Nanobody variants against Campylobacter ribonuclease P protein

A phenylalanine on a helix, among small hydrophobic residues and many lysines and arginines, marked this site on the protein component of Campylobacter ribonuclease P. All structures and outcomes here were computed predictions, not laboratory measurements.

Target sequence: MAKYARIRLNAEFSTIYKNAKKWHCEHASVYFLANENELKFAPVASKKIGNAIKRNKAKRRLRAVFASLYPKLKNGSYIITAKQSLISAPFSDLSKNLIWSISKIGAFK

Starting nanobody: QVQLQESGGGLVQPGGSLRLSCAASGFTADIAVLSWVRQAPGEGREWVSDIIDSTGTTFYADSVKGRFTIARDNVKNTLYLLMDSLKSDDTAVYYCARVSFYLTGDKVVPREHWGQGTQVTVSS

The predicted pose of the binder on its target:
């Protein structure tokens, strides 16, 4: 079972943002750039989310959903950006958002 | 089909403890989120706690964090809510809920299931 790596380089982020399929939902946005050779992920929470504690909470919630999904995902790079409403959303609603987005961008195996 | 049946509610004094159970039966889903949700008289529903079925990762509302514990027994297919340090504000009907996602090719089919609820009353 392949594990996933983190997206770390600014050039990687730029390439993904420019070329990815994307879907925007109430609590998050999903960017996916296909690559048969690797599975990578980055949760993103901007300063608009709030302070560092809130941003870290948002990222933990995104990581938790991604951890449940990655065995079912096509290889490639995933950026998932938190919207402000993510912090207070029921976790089931966040899961619905991400699963729908992944389905809409064709990223399930 | 998924069926959810809650039990374990009752009358308890402030500071007391209860354990709610939710027996589940049903089909394999690709992805599921299980939740405890409560509704106090005259109020909307409040999501209390979540657990991701596949990973066991848990989340709690701020109002119950540190006092309530969600847990799952995969052998018995039972979801629990362990409630400690109960307050009068915790009085509500508690529902077990499951959102299941079935992946069929490139299609996602969501299904929501709810139990009928169990009453928790915290009164001196």
């Amino acid at each position: 079972m392949a594990k996933y790596a983190r997206i770390r380089l600014n050039a990687e982020f730029s390439t993904i943002y420019k070329n990815a399929k994307k879907w925007h939902c109430e609590h998050a946005s999903v960017y996916f750039l296909a690559n048969e050779n690797e599975l990578k992920f980055a949760p993103v929470a901007s300063k608009k989310i709030g302070n560092a504690i809130k941003r870290n909470k948002a990222k933990r919630r995104l990581r938790a959903v991604f951890a449940s999904l990655y065995p079912k995902l096509k290889n490639g790079s995933y950026i998932i950006t938190a919207k402000q409403s993510l912090i207070s959303a029921p976790f089931s609603d966040l899961s619905k958002n991400l699963i729908w987005s992944i389905s809409k961008i064709g990223a399930f195996k | 089909q998924v069926q959810l049946q809650e039990s374990g509610g009752g009358l308890v004094q402030p500071g007391g403890s209860l354990r709610l159970s939710c027996a589940a039966s049903g089909f394999t889903a690709d992805i599921a989120v299980l939740s405890w949700v409560r509704q106090a008289p005259g109020e909307g529903r409040e999501w209390v706690s979540d657990i991701i079925d596949s990973t066991g990762t848990t989340f709690y509302a701020d109002s119950v964090k540190g006092r309530f514990t969600i847990a799952r027994d995969n052998v018995k297919n039972t979801l629990y809510l362990l409630m400690d340090s109960l307050k009068s504000d915790d009085t509500a009907v508690y529902y077990c809920a499951r959102v299941s996602f079935y992946l069929t090719g490139d299609k996602v089919v969501p299904r929501e299931h709810w139990g009928q609820g169990t009453q928790v009353t915290v009164s001196s």

With each chain numbered sequentially, the target's Phe91 lay among binder residues Val33, Asp50, Ile52 and Phe59. The binder's CDR3 covered target Lys96, Ile99 and Phe108. This nanobody was the first baseline, the best design so far, on which edits were made and judged.

1. Isoleucine in place of Asp50, in CDR2, greatly reduced predicted binding. The aspartate had rested against target Phe91. Although a hydrophobic side chain might seem to suit that ring, the variant could not be placed reliably on the target.

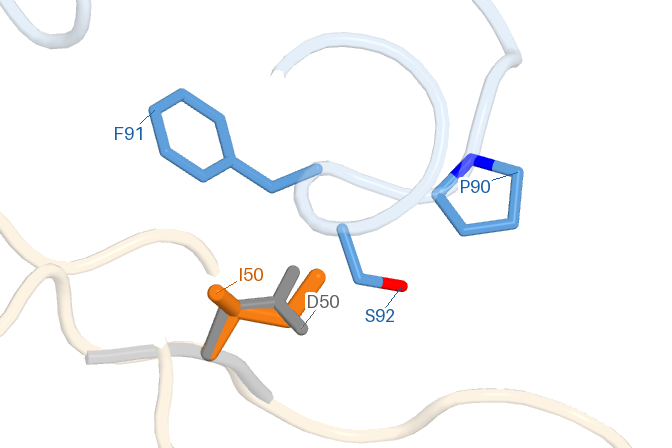
Isoleucine (orange) in place of Asp50 (gray), overlaid on the earlier pose, with target Pro90, Phe91 and Ser92 (blue). Throughout, dashed lines are the polar contacts of just the one model drawn; the discussion ignores those that don't recur across predictions.

2. Tyrosine in place of Asp30, in CDR1, came out far behind in the prediction. The aspartate had only grazed target Lys72, yet the variant had no dependable pose. Losing a negative charge beside that lysine may have mattered.

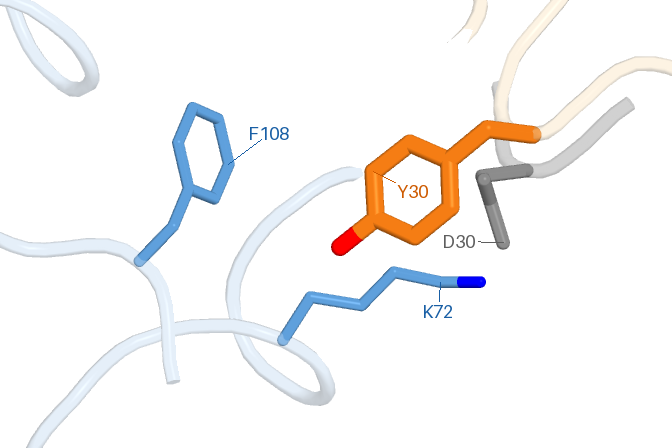
Tyrosine in place of Asp30, with target Lys72 and Phe108.

3. Phenylalanine in place of Ile31, in CDR1, improved predicted binding and entered the baseline. Isoleucine had touched target Leu69, Lys72 and Ile99. The ring kept Leu69 and Ile99 and exchanged Lys72 for Ser68 and Ser95, probably filling the space between the helices better.

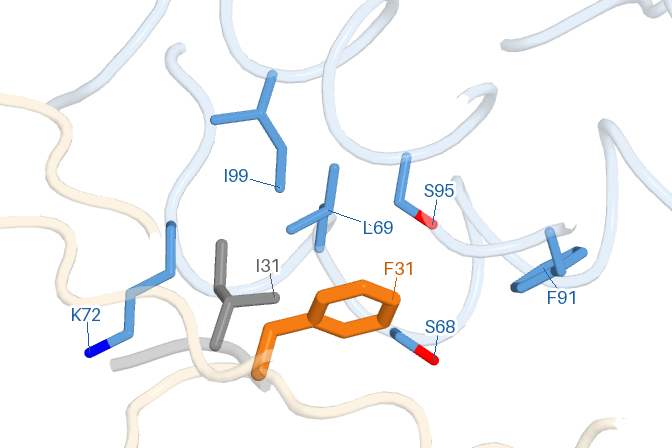
Phenylalanine in place of Ile31, with target Ser68, Leu69, Lys72, Ser95 and Ile99.

4. With proline in place of Gly105, in CDR3, predicted affinity increased, and the edit was kept. Glycine had brushed target Phe108, whereas proline lay against Lys109. Target Ser103 gained contact with binder Val108 but lost a backbone hydrogen bond with binder Asp106. Replacing flexible glycine may have steadied the loop.

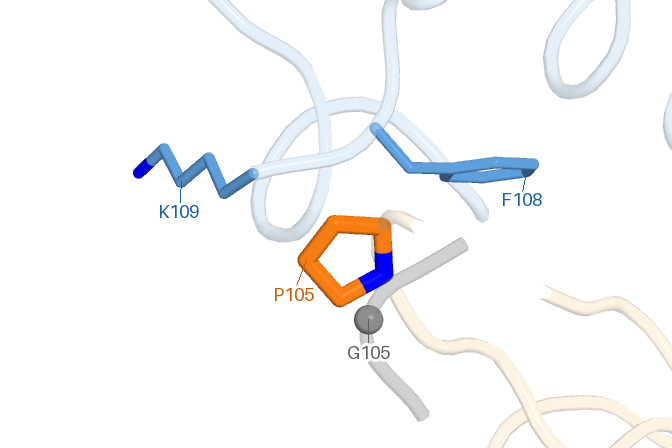
Proline in place of Gly105, with target Phe108 and Lys109.

5. Serine in place of Phe31, leucine in place of Pro105 and aspartate in place of Glu112 were together predicted to be very harmful. The old residues had supplied the ring between the helices, the contact with target Lys109 and a salt bridge to target Lys96. No reliable pose remained. Losing the ring was a plausible cause, though not isolated.

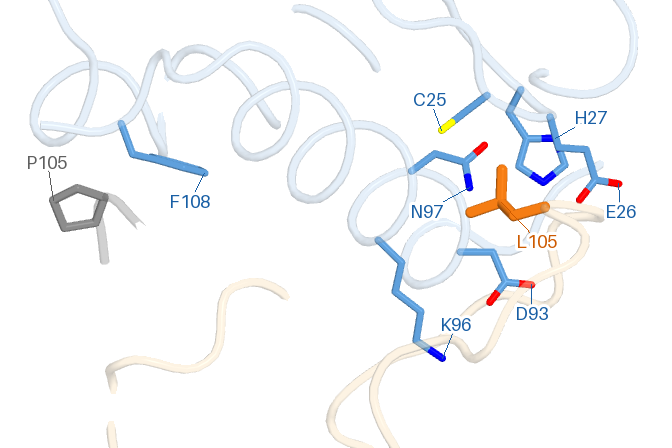
Leucine in place of Pro105, overlaid on the earlier pose, with target His27, Lys96 and Phe108.

6. Proline in place of Glu112, in CDR3, sharply decreased predicted affinity. The salt bridge to target Lys96 vanished, proline made no lasting contact, and the binder sat differently. Either the lost charge or the constrained backbone could have been responsible.

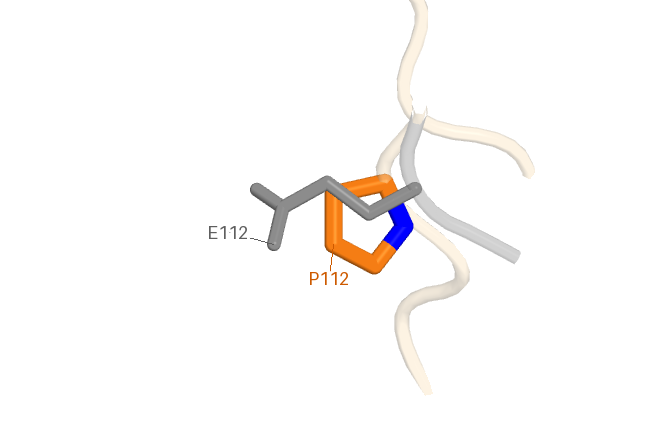
Proline in place of Glu112, with the old binder overlaid on the new pose.

7. A design with serine in place of Asp30, proline in place of Phe31 and lysine in place of Leu103 was expected to be a much weaker binder. In the baseline, Asp30 formed a salt bridge with target Lys72, while Phe31 and Leu103 both met target Ile99. The variant's placement was uncertain, perhaps because it shed hydrophobic contact and grew more positive beside a basic surface.

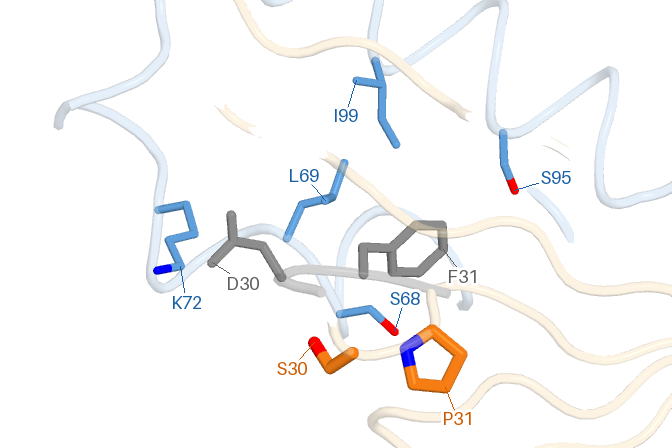
Proline in place of Phe31 and serine in place of Asp30, overlaid on the earlier pose, with target Leu69, Lys72 and Ile99.

8. Threonine in place of Val33, serine in place of Val108 and threonine in place of Glu112 left predicted binding far lower. Val33 had touched target Phe91, Val108 had met Ile99, Ser103 and Phe108, and Glu112 had paired with Lys96. No convincing pose emerged, and small hydroxyl groups probably substituted poorly for hydrophobic surface and charge.

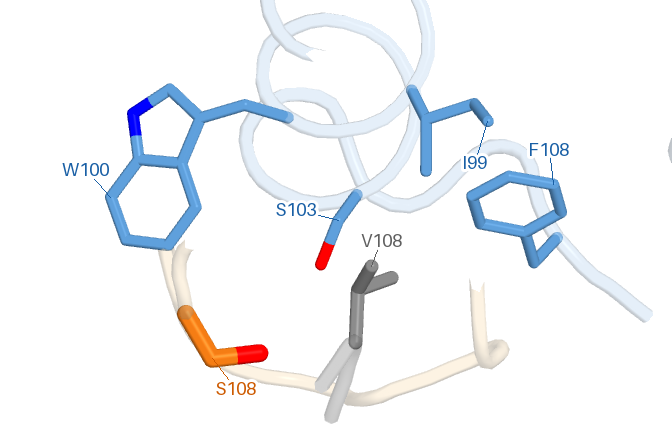
Serine in place of Val108, overlaid on the earlier pose, with target Ile99, Ser103 and Phe108.

9. Glutamate in place of Asp53, isoleucine in place of Leu103 and aspartate in place of Glu112 came out ahead in the prediction, and all entered the baseline. Position 53, in CDR2, still made no steady contact, 103 still met target Ile99 and Phe108, and 112 still paired with Lys96. The contacts did not explain the gain, and no single edit could be credited.

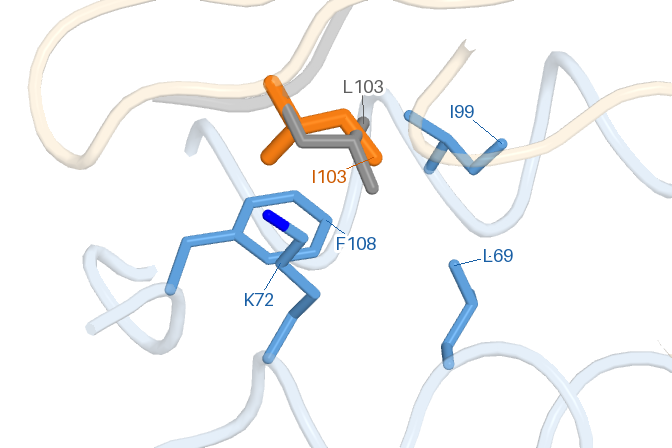
Isoleucine in place of Leu103, with target Leu69, Lys72, Ile99 and Phe108.

10. With tyrosine in place of Phe59, aspartate in place of Val108 and tyrosine in place of Asp112, predicted affinity decreased steeply. Phe59 had lain against target Arg60, Arg61, Ala64 and Phe91. A hydroxyl there, a charge beside target Ile99 and Phe108, or the lost Lys96 salt bridge could each have left the pose unresolved.

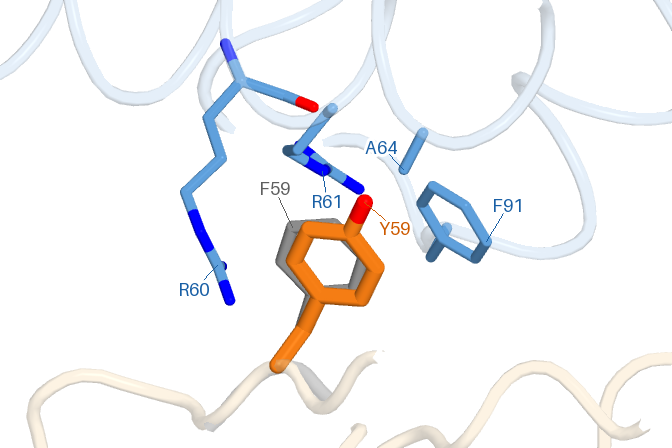
Tyrosine in place of Phe59, overlaid on the earlier pose, with target Arg60, Arg61, Ala64 and Phe91.

11. Serine in place of Thr104, in CDR3, was predicted to be very harmful. Threonine had skimmed target Phe108, and serine skimmed Phe108 and Lys109. Elsewhere, binder Thr55 lost contact with target Ser68. These small shifts hardly explained so large a drop.

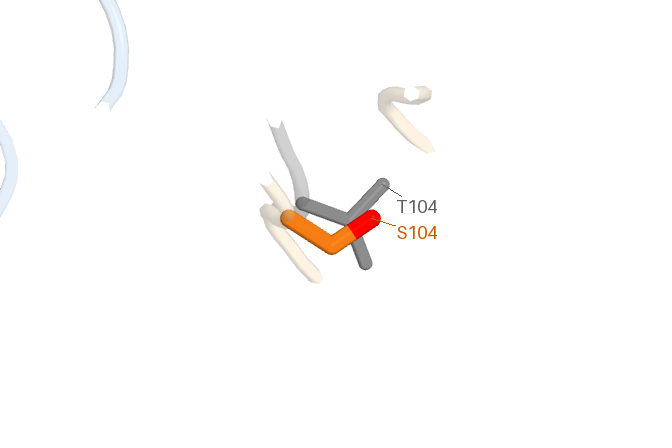
Serine in place of Thr104.

12. Tyrosine in place of Arg111, in CDR3, fell far behind in the prediction. The arginine had no steady target partner, so contacts did not explain why the variant lacked a reliable pose. An effect on loop shape was possible.

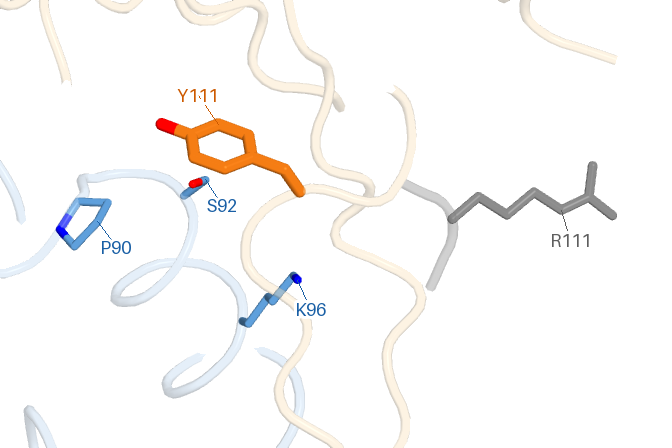
Tyrosine in place of Arg111, overlaid on the earlier pose, with target Pro90, Ser92 and Lys96.

13. Alanine in place of Pro105 left predicted binding about unchanged, and the baseline kept proline. Packing against target Lys109 gave way to a hydrogen bond between the two backbones. The proline ring seemed dispensable, perhaps because alanine also flexes less than glycine.

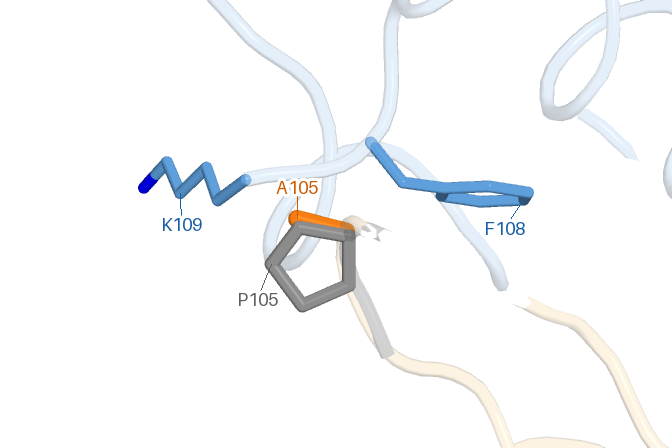
Alanine in place of Pro105, with target Phe108 and Lys109.

14. Isoleucine in place of both Phe59 and Pro105, with glutamate in place of Pro110, greatly reduced predicted binding. Phe59 had met target Phe91 and the neighboring helix, Pro105 had met Lys109, and Pro110 had no stable contact. The variant could not be positioned with confidence, possibly through loss of the aromatic ring or a reshaped CDR3.

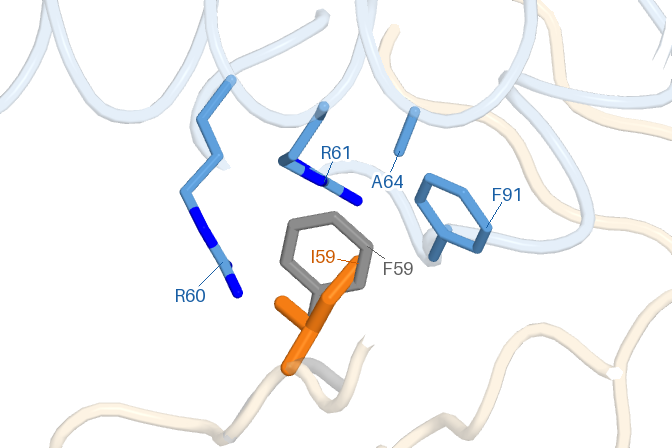
Isoleucine in place of Phe59, overlaid on the earlier pose, with target Arg60, Arg61, Ala64 and Phe91.

15. Aspartate in place of both Val33 and Thr58, with tyrosine in place of Phe101, was expected to give a far weaker binder. Val33 had touched target Phe91, Thr58 had made a backbone hydrogen bond to Arg60, and Phe101 had covered Lys96 and Ile99. No trustworthy pose resulted, and added polarity at hydrophobic contacts was one possible reason.

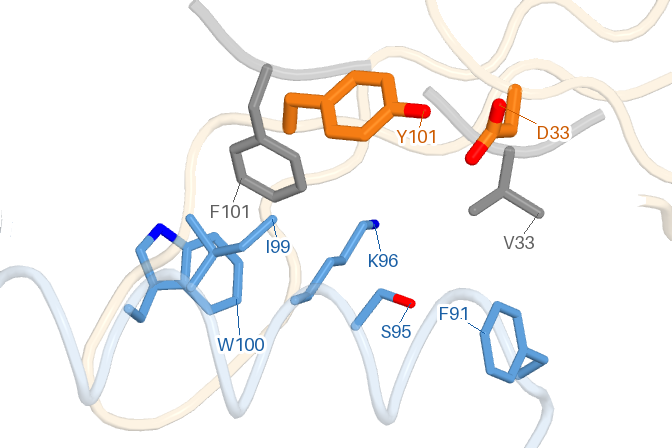
Tyrosine in place of Phe101 and aspartate in place of Val33, overlaid on the earlier pose, with target Phe91, Lys96 and Ile99.

16. Aspartate in place of Phe101, in CDR3, sharply decreased predicted affinity. The ring had rested on target Lys96 and Ile99, and without it the pose was uncertain. A possible charge pair with the lysine apparently could not replace that packing.

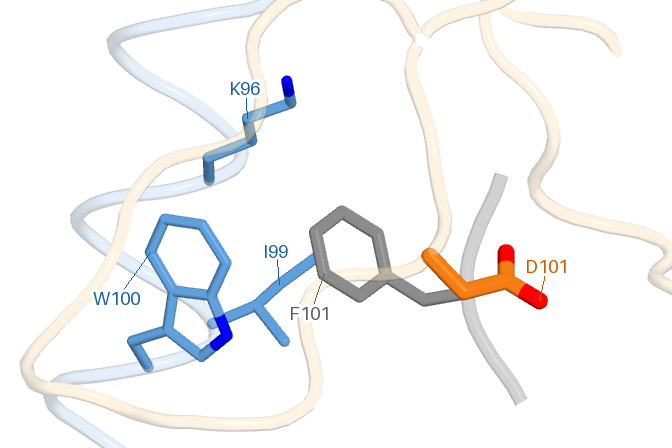
Aspartate in place of Phe101, overlaid on the earlier pose, with target Lys96, Ile99 and Trp100.

Design 9 was the best overall, far ahead of the start in the prediction. It carried Phe31, Glu53, Ile103, Pro105 and Asp112.

Final sequence: QVQLQESGGGLVQPGGSLRLSCAASGFTADFAVLSWVRQAPGEGREWVSDIIESTGTTFYADSVKGRFTIARDNVKNTLYLLMDSLKSDDTAVYYCARVSFYITPDKVVPRDHWGQGTQVTVSS

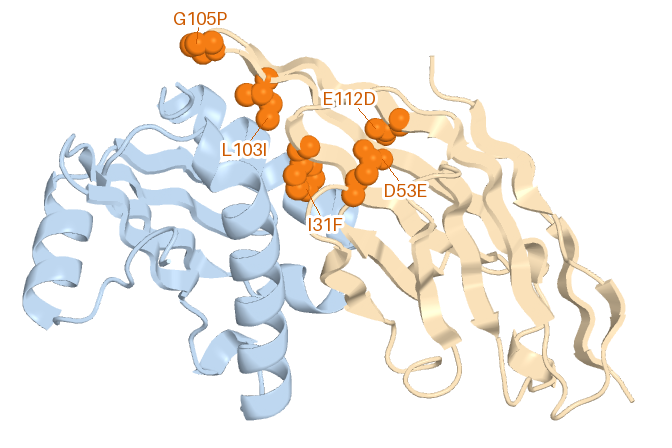
The final complex, with the target pale blue, the binder pale orange and side chains that differ from the start as orange spheres.

The predictions favored a hydrophobic center with an acidic rim. Binder Val33, Ile52 and Phe59 surrounded target Phe91, while phenylalanines at 31 and 101 and branched aliphatic residues at 103 and 108 gathered around target Ile99. Binder Asp30, Asp62 and Asp112 paired with target Lys72, Lys57 and Lys96, respectively. At binder position 105, proline or alanine was preferred to glycine.

The predictions argued against removing the acids at binder positions 30, 50 and 112, and against polar side chains in the hydrophobic center, though much of the latter evidence came from combined edits. They also favored keeping the binder's Thr104 and Arg111, however little these touched the target.